The target is a DUF86 domain-containing protein from Deinococcus: MNQDEYGAVISSLHARTQAAISALGFTDVRDIDFDAPMPTRRMLRLHVAVVAQKCLDALMLAPTAVTPDSEEILNDLRFMVDGLEREVRLSGRG

The starting binder is a nanobody, numbered sequentially along its chain: QVQLQESGGGLVQAGGSLRLSCAGSGRTFRIYFAAWFRQAPGKEREFVSSILMVGGSAVYRDSVKGRFTIARDNAANAVYLQMNSLKPEDTAVYYCAAGQRGSDEEYWGQGTQVTVSS

Predicted complex (target, then binder):
């Protein structure tokens, strides 16, 4: 993929991650209380969200040239975000 | 059924070290994200550390930061948790969880016991 396509996918994944975190009831990943009781599946997905957010924030602030590692990271982030959105659908806000 | 295999647990004196291993089995099960959780008797399962297999970006629970190091080995399809300066409060069953590449599903290992004696 070219640089513009790469940047657009990063921005889309960033927005989707933020939307999913908000749908789960948090303003920011830093607001998540991992010591609070929760289903193990939800806890795993929220940690995935923390890692995804960290990576996407870095990519948004300091875009790099597209490399083979860039595409692999992007594919992994896509699956992380897909899983997070699945958690949103399964959880329903209580 | 089991696609993640944990090993490396055991009994160790306070101040000691252990290295836990978690390996994905099968030629089509490739880990892209892994995490370590732990559960002490009578307590809820809690996060310990996580890592992305590509790039190695890692996250730690505050109470283990500086003592535990998570690492990955993409060729071995495995992750490791190096636990140093162990304390009795680190006693727990440690679980590996991982996401399969190409999927939004995740899998859990069986757990490995870590016991830290004073």
């Amino acid at each position: 993929m070219n640089q513009d396509e790469y940047g657009a996918v990063i921005s889309s994944l960033h927005a989707r991650t933020q939307a999913a975190i908000s749908a789960l009831g948090f303003t920011d990943v830093r607001d998540i209380d991992f010591d609070a009781p929760m289903p193990t599946r939800r806890m795993l997905r929220l940690h995935v969200a923390v890692v995804a957010q960290k990576c996407l924030d870095a990519l948004m602030l300091a875009p790099t040239a597209v490399t083979p590692d860039s595409e692999e990271i992007l594919n992994d982030l896509r699956f992380m975000v897909d899983g997070l959105e699945r958690e949103v659908r399964l959880s329903g806000r209580g | 059924q089991v696609q993640l295999q944990e090993s490396g647990g055991g009994l160790v004196q306070a101040g000691g070290s252990l290295r836990l291993s978690c390996a994905g089995s099968g030629r089509t099960f490739r880990i892209y994200f892994a995490a370590w959780f732990r559960q002490a008797p009578g307590k809820e399962r809690e996060f310990v550390s996580s890592i992305l297999m590509v790039g190695g970006s890692a996250v730690y629970r505050d109470s283990v930061k500086g003592r535990f190091t998570i690492a990955r080995d993409n060729a071995a399809n495995a992750v490791y948790l190096q636990m140093n300066s162990l304390k009795p409060e680190d006693t727990a069953v440690y679980y590996c969880a991982a996401g399969q590449r190409g999927s939004d599903e995740e899998y859990w290992g069986q757990g490995t016991q870590v016991t830290v004696s004073s």

All structures and binding changes here are computed predictions for each variant, not measurements.

Should we worry that E106P, in the binder's CDR3 loop, might wreck binding?

Prediction: No, it seems to leave binding alone. Glu106 forms salt bridges with the target's Arg41 and Arg45 and rests against its Leu44. Proline keeps only the Leu44 contact. Elsewhere, binder Ser50 gains a hydrogen bond to target His47, which may help offset the lost charge pairs. The starting design remains the current lead.

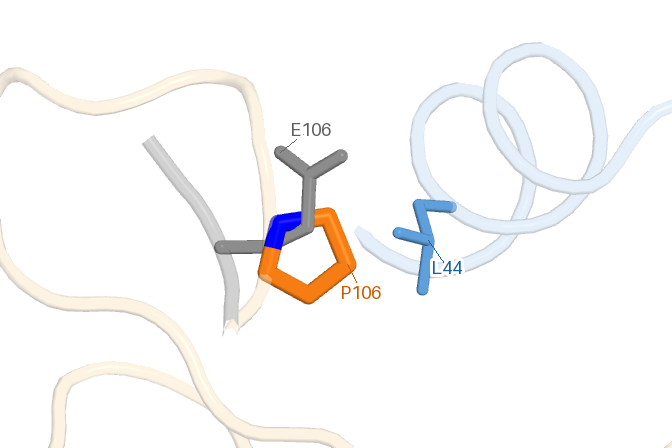
E106P beside target Leu44, with the old binder overlaid on the new pose, the old side chain gray, the new one orange and target residues blue. Here and below, any dashes link polar atoms that lie close in one sampled model; only those that persist from model to model count as bonds in the text.

Would you expect Y32F, in CDR1, to destabilise the complex?

Prediction: No, stability likely stays the same. Tyr32 lies against the target's Asp76 and Met80, and phenylalanine keeps both contacts while adding Phe79. The tyrosine hydroxyl appears dispensable here, but removing it brings no advantage, so Tyr32 stays.

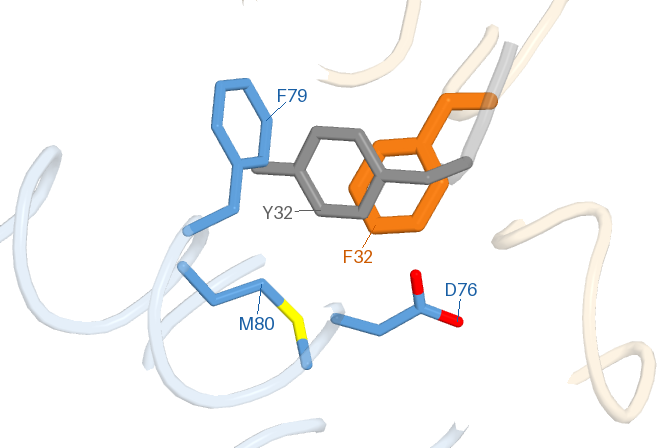
Y32F with target Asp76, Phe79 and Met80.

Does E105P, in CDR3, make the binder bind better?

Prediction: No, binding stays about the same. Glu105 only grazes target Arg45, whereas proline settles against target Leu44 as the binder's Glu106 loses that contact. Binder Asp104 also trades a backbone hydrogen bond to Arg45 for a salt bridge. These exchanges plausibly cancel, and the substitution is dropped.

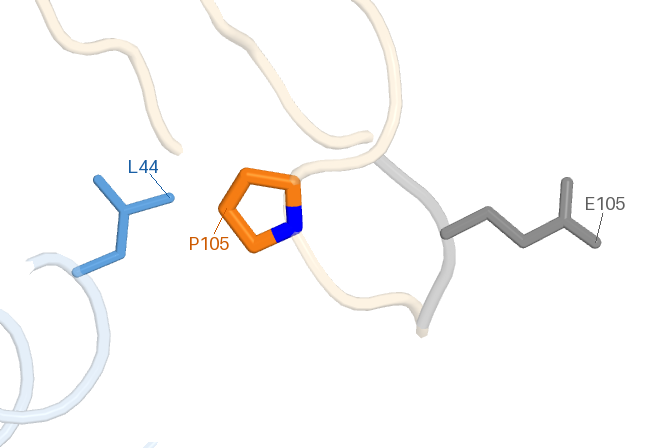
E105P beside target Leu44, with the old binder overlaid on the new pose.

Is there reason to fear that E106D might spoil binding?

Prediction: No, it should enhance it. Aspartate keeps the negative charge on a shorter side chain, retaining the contact with target Leu44 and the salt bridge to Arg45, though not the one to Arg41. Binder Tyr32 also reaches target Phe79. The shorter acid may let the loops sit more snugly, although the contacts do not settle the matter. This mutant becomes the current lead.

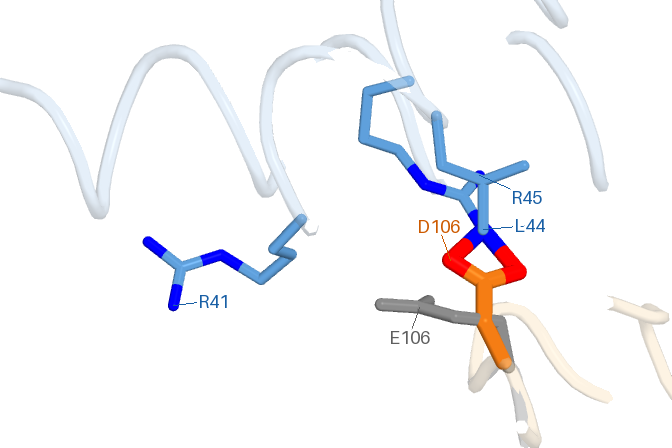
E106D with target Arg41, Leu44 and Arg45.

Would A35I, in CDR1, be expected to destabilise the complex?

Prediction: Yes, the complex is likely destabilised. Ala35 just brushes target Leu44. Isoleucine presses against both Leu44 and His47, but binder Ala97 loses its own contact with Leu44. The branched side chain may be crowding an already filled space, and Ala35 is kept.

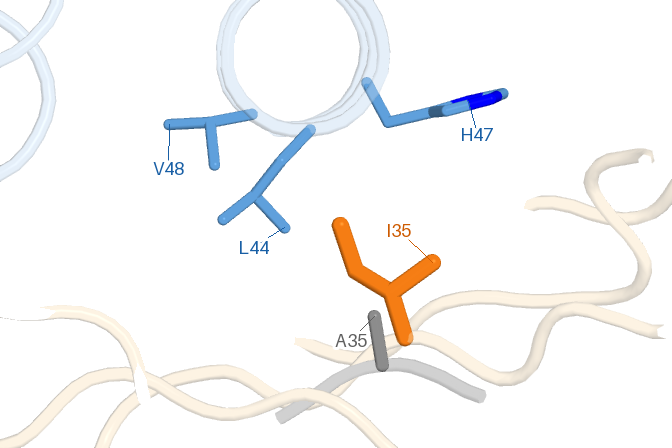
A35I with target Leu44, His47 and Val48.

Does Y32K improve binding?

Prediction: No, binding is roughly unchanged. In the current lead, Tyr32 touches the target's Asp76, Phe79 and Met80. Lysine keeps Asp76 and Met80, perhaps because its long carbon chain can partly replace the ring, but shows no salt bridge to Asp76. Binder Leu52 and Val59 gain contacts with target Cys55 and Val50, respectively, possibly making up for Phe79. Tyrosine stays.

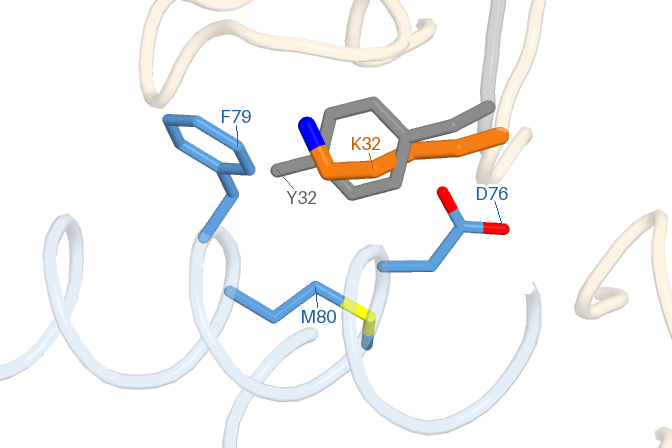
Y32K with target Asp76, Phe79 and Met80.

Should we be concerned that G102S, in CDR3, might ruin binding?

Prediction: Yes, binding is predicted to worsen sharply. Gly102 only skims target Phe79, and the serine mutant has no reliable bound pose from which to read contacts. Glycine can adopt backbone angles that other residues find costly, so the loop may depend on it for its shape. The substitution is discarded.

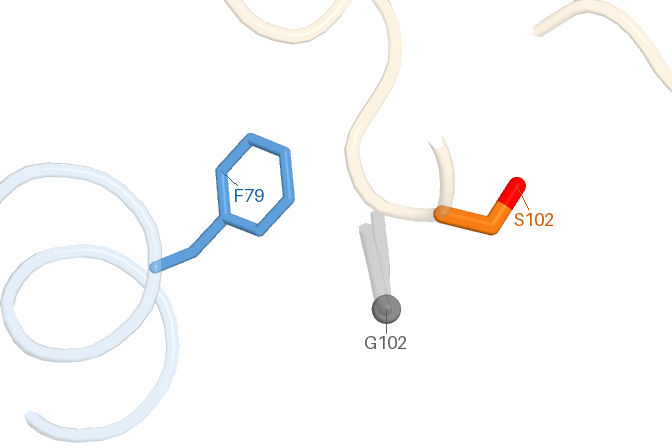
G102S near target Phe79.

Would you expect G102V to make the complex less stable?

Prediction: Yes, it is likely destabilised. Valine finds no lasting contact with the target. The neighboring binder Arg101 stops packing against target Glu72, and the binder's own framework Arg45 loses touch with target Thr40. This fits a disturbed loop shifting the interface, and the current lead is unchanged.

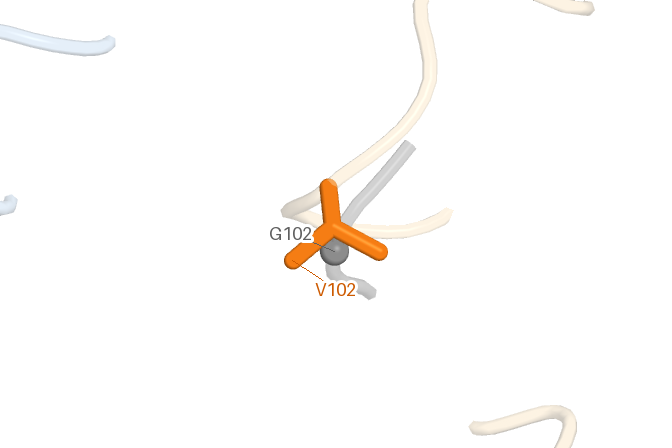
G102V, with the old binder overlaid on the new pose and no target residue close enough to draw.

Does G102L give a tighter binder?

Prediction: No, it binds worse. Despite its size, leucine only grazes target Phe79, as glycine does, and the same two contacts disappear as with valine. Since the smallest replacement, serine, fares worst, bulk alone is a poor explanation, and a need for glycine's backbone freedom fits better. Gly102 stays.

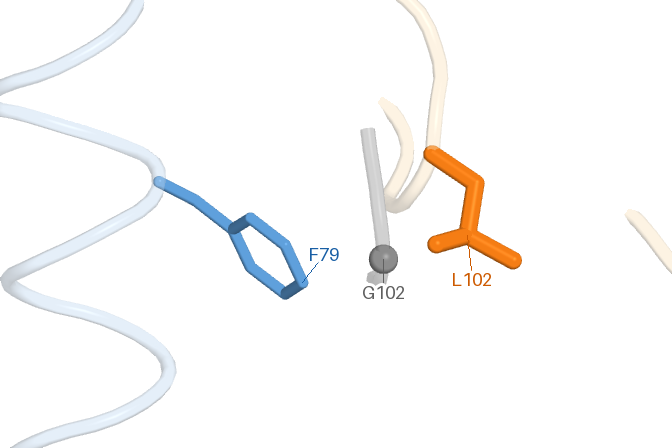
G102L near target Phe79.

Should we worry that A35Q might damage binding?

Prediction: Yes, binding is expected to weaken. Glutamine turns alanine's faint contact with target Leu44 into close packing and a hydrogen bond to its backbone. Yet binder Ala97 again loses Leu44, and the binder's contacts through Arg45 to target Thr40 and through Arg101 to target Glu72 also go. A polar and a nonpolar enlargement both do worse, suggesting limited room, so alanine remains.

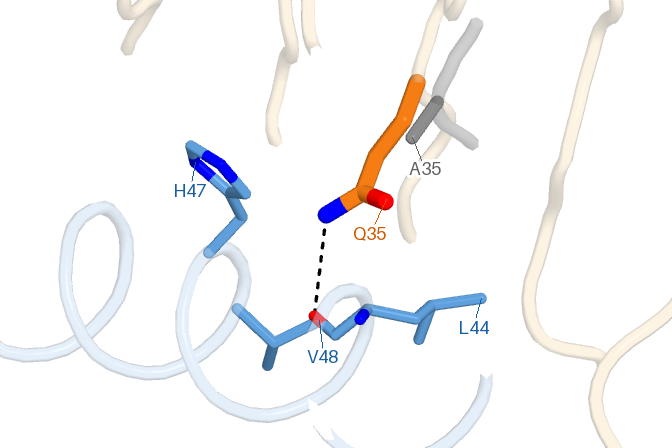
A35Q with target Leu44, His47 and Val48.

Would G99L, in CDR3, be expected to destabilise the complex?

Prediction: No, the complex is likely stabilised. Gly99 has no persistent contact with the target, while leucine nestles against target Arg45 and Val48. Valine and the carbon stretch of arginine both suit a hydrophobic partner, so leucine probably fills an unused space. Binder Arg101 also gains contact with target Phe79, and binder Asp106 forms a salt bridge with target Arg41. The current lead now carries E106D and G99L.

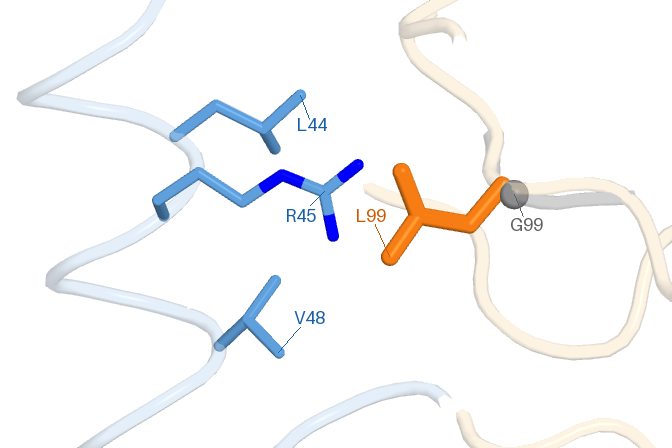
G99L with target Leu44, Arg45 and Val48.

Does R30N, in CDR1, make the binder bind better?

Prediction: Yes, binding goes up. Neither arginine nor asparagine holds a contact with the target, and no contacts change elsewhere, so they do not explain the gain. An indirect effect of loop shape or of removing a positive charge is possible. R30N joins the current lead.

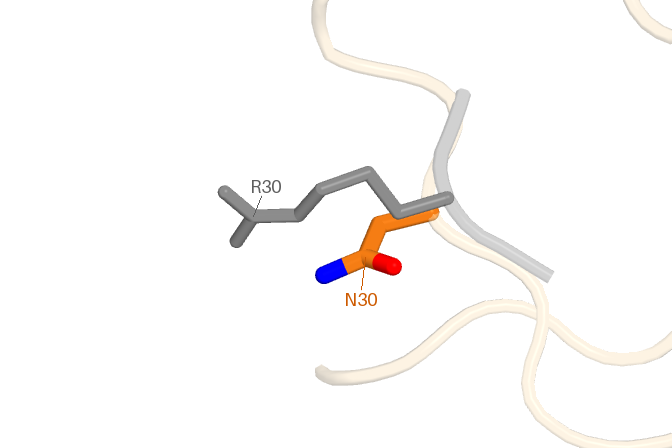
R30N, with no target residue close enough to draw.

Is there reason to fear that L99A might wreck binding?

Prediction: Yes, binding is predicted to fall steeply. Leu99 lies against target Arg45 and Val48, but alanine only brushes Arg45. Binder Asp106 loses its salt bridge to target Arg41, and binder Trp108 its contact with target Leu44. Together with G99L, this suggests that a sizeable side chain here both fills space and steadies its neighbors. Leu99 is retained.

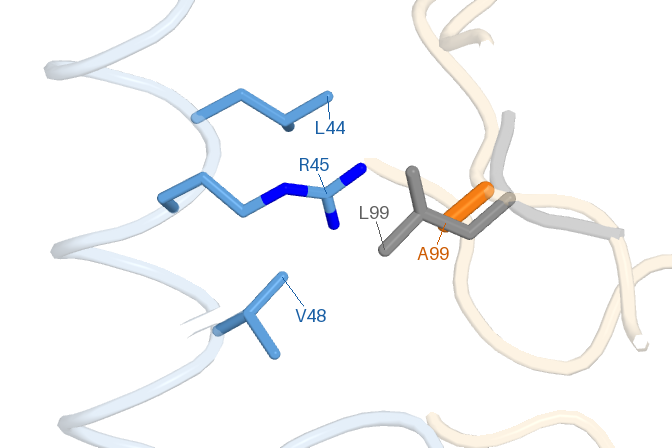
L99A with target Leu44, Arg45 and Val48.

Would you expect R101F, in CDR3, to destabilise the complex?

Prediction: Yes, it is likely much less stable. Arg101 forms a salt bridge with target Asp76 and leans on Phe79. Phenylalanine touches Asp76 but cannot pair with its charge, and it loses Phe79. Binder Tyr32 also loses target Asp76, and binder Leu99 loses target Val48. This acidic patch appears to favor a positive partner, so arginine stays.

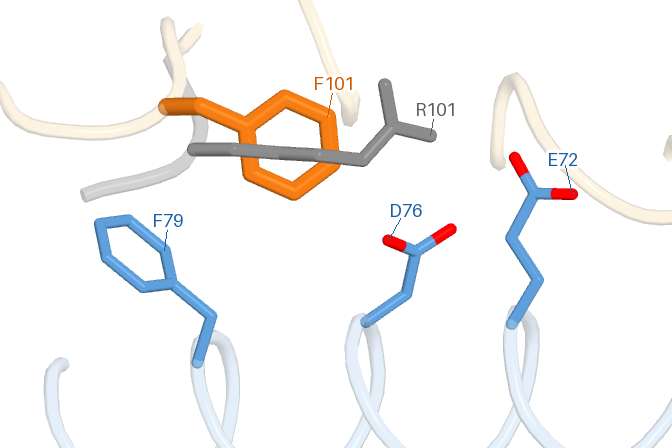
R101F with target Glu72, Asp76 and Phe79.

Does Y32G strengthen binding?

Prediction: No, it binds far worse. Glycine gives up all of tyrosine's packing against the target's Asp76, Phe79 and Met80. Binder Arg101 also loses Phe79, and binder Asp104 loses a backbone hydrogen bond to target Arg41. A new salt bridge from binder Glu105 to target Arg86 apparently cannot compensate for the uncovered surface. The substitution is dropped.

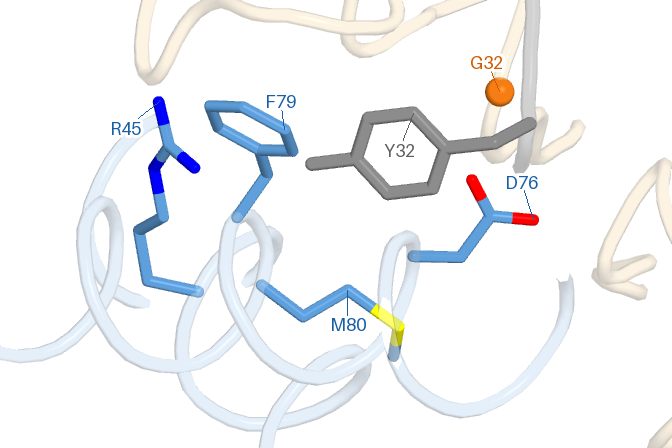
Y32G with target Arg45, Asp76, Phe79 and Met80.

Should we worry that Y32H might spoil binding?

Prediction: Yes, binding is expected to worsen greatly. Histidine keeps target Asp76 and Met80 but loses Phe79, and binder Asp104 again loses its hydrogen bond to target Arg41. The smaller, more polar ring may cover this patch poorly. However, lysine also loses Phe79 and is tolerated in an earlier lead, so that contact alone does not explain the drop. Tyr32 is kept.

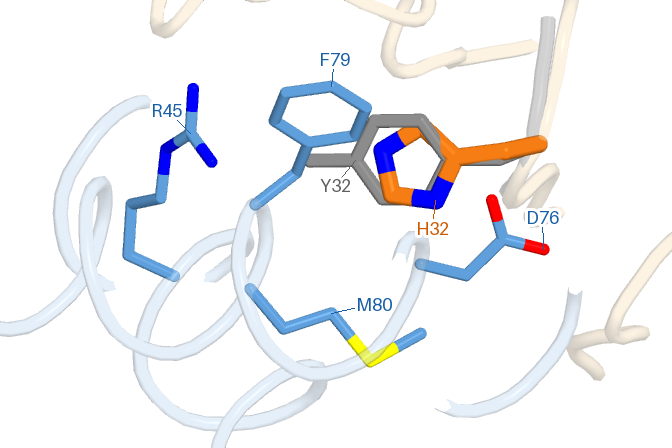
Y32H with target Arg45, Asp76, Phe79 and Met80.

The best design overall carries R30N, G99L and E106D. It has a confidently modelled interface and is predicted to bind far better than the starting nanobody: QVQLQESGGGLVQAGGSLRLSCAGSGRTFNIYFAAWFRQAPGKEREFVSSILMVGGSAVYRDSVKGRFTIARDNAANAVYLQMNSLKPEDTAVYYCAALQRGSDEDYWGQGTQVTVSS

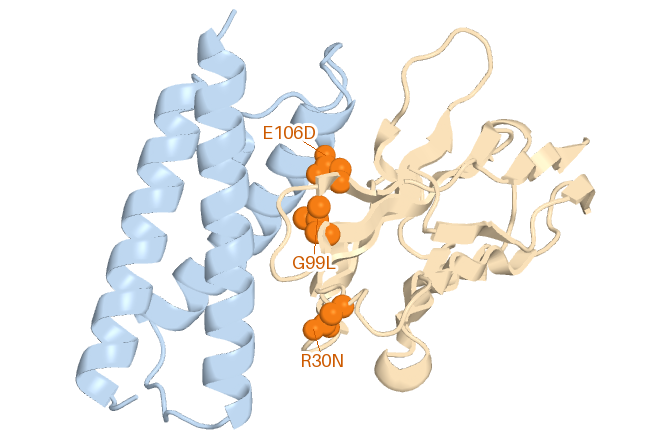
The final complex, with the target pale blue, the binder pale orange and the side chains that differ from the start as orange spheres.

For this target, the predictions favor hydrophobic cover over its helices, flanked by matched charges. The binder's Leu99 supplies a bulky nonpolar side chain against target Arg45 and Val48. Binder position 32 does best with a large side chain over target Asp76, Phe79 and Met80, with tyrosine retained and phenylalanine and lysine tolerated in earlier leads. The binder's Phe33, Phe37, Phe47, Leu52, Val54, Ala97 and Trp108 provide further packing, though no substitution tests them.

For charge, the predictions favor the binder's Arg101 opposite target Asp76 and its short, acidic Asp106 opposite target Arg41 and Arg45, while its untested Asp104 pairs with target Arg86. Asparagine is preferred to arginine at binder position 30, for reasons that remain unclear. The binder changes to avoid are enlarging Ala35, replacing Gly102, shrinking Leu99, exchanging Arg101 for an uncharged ring, and putting glycine or histidine at position 32.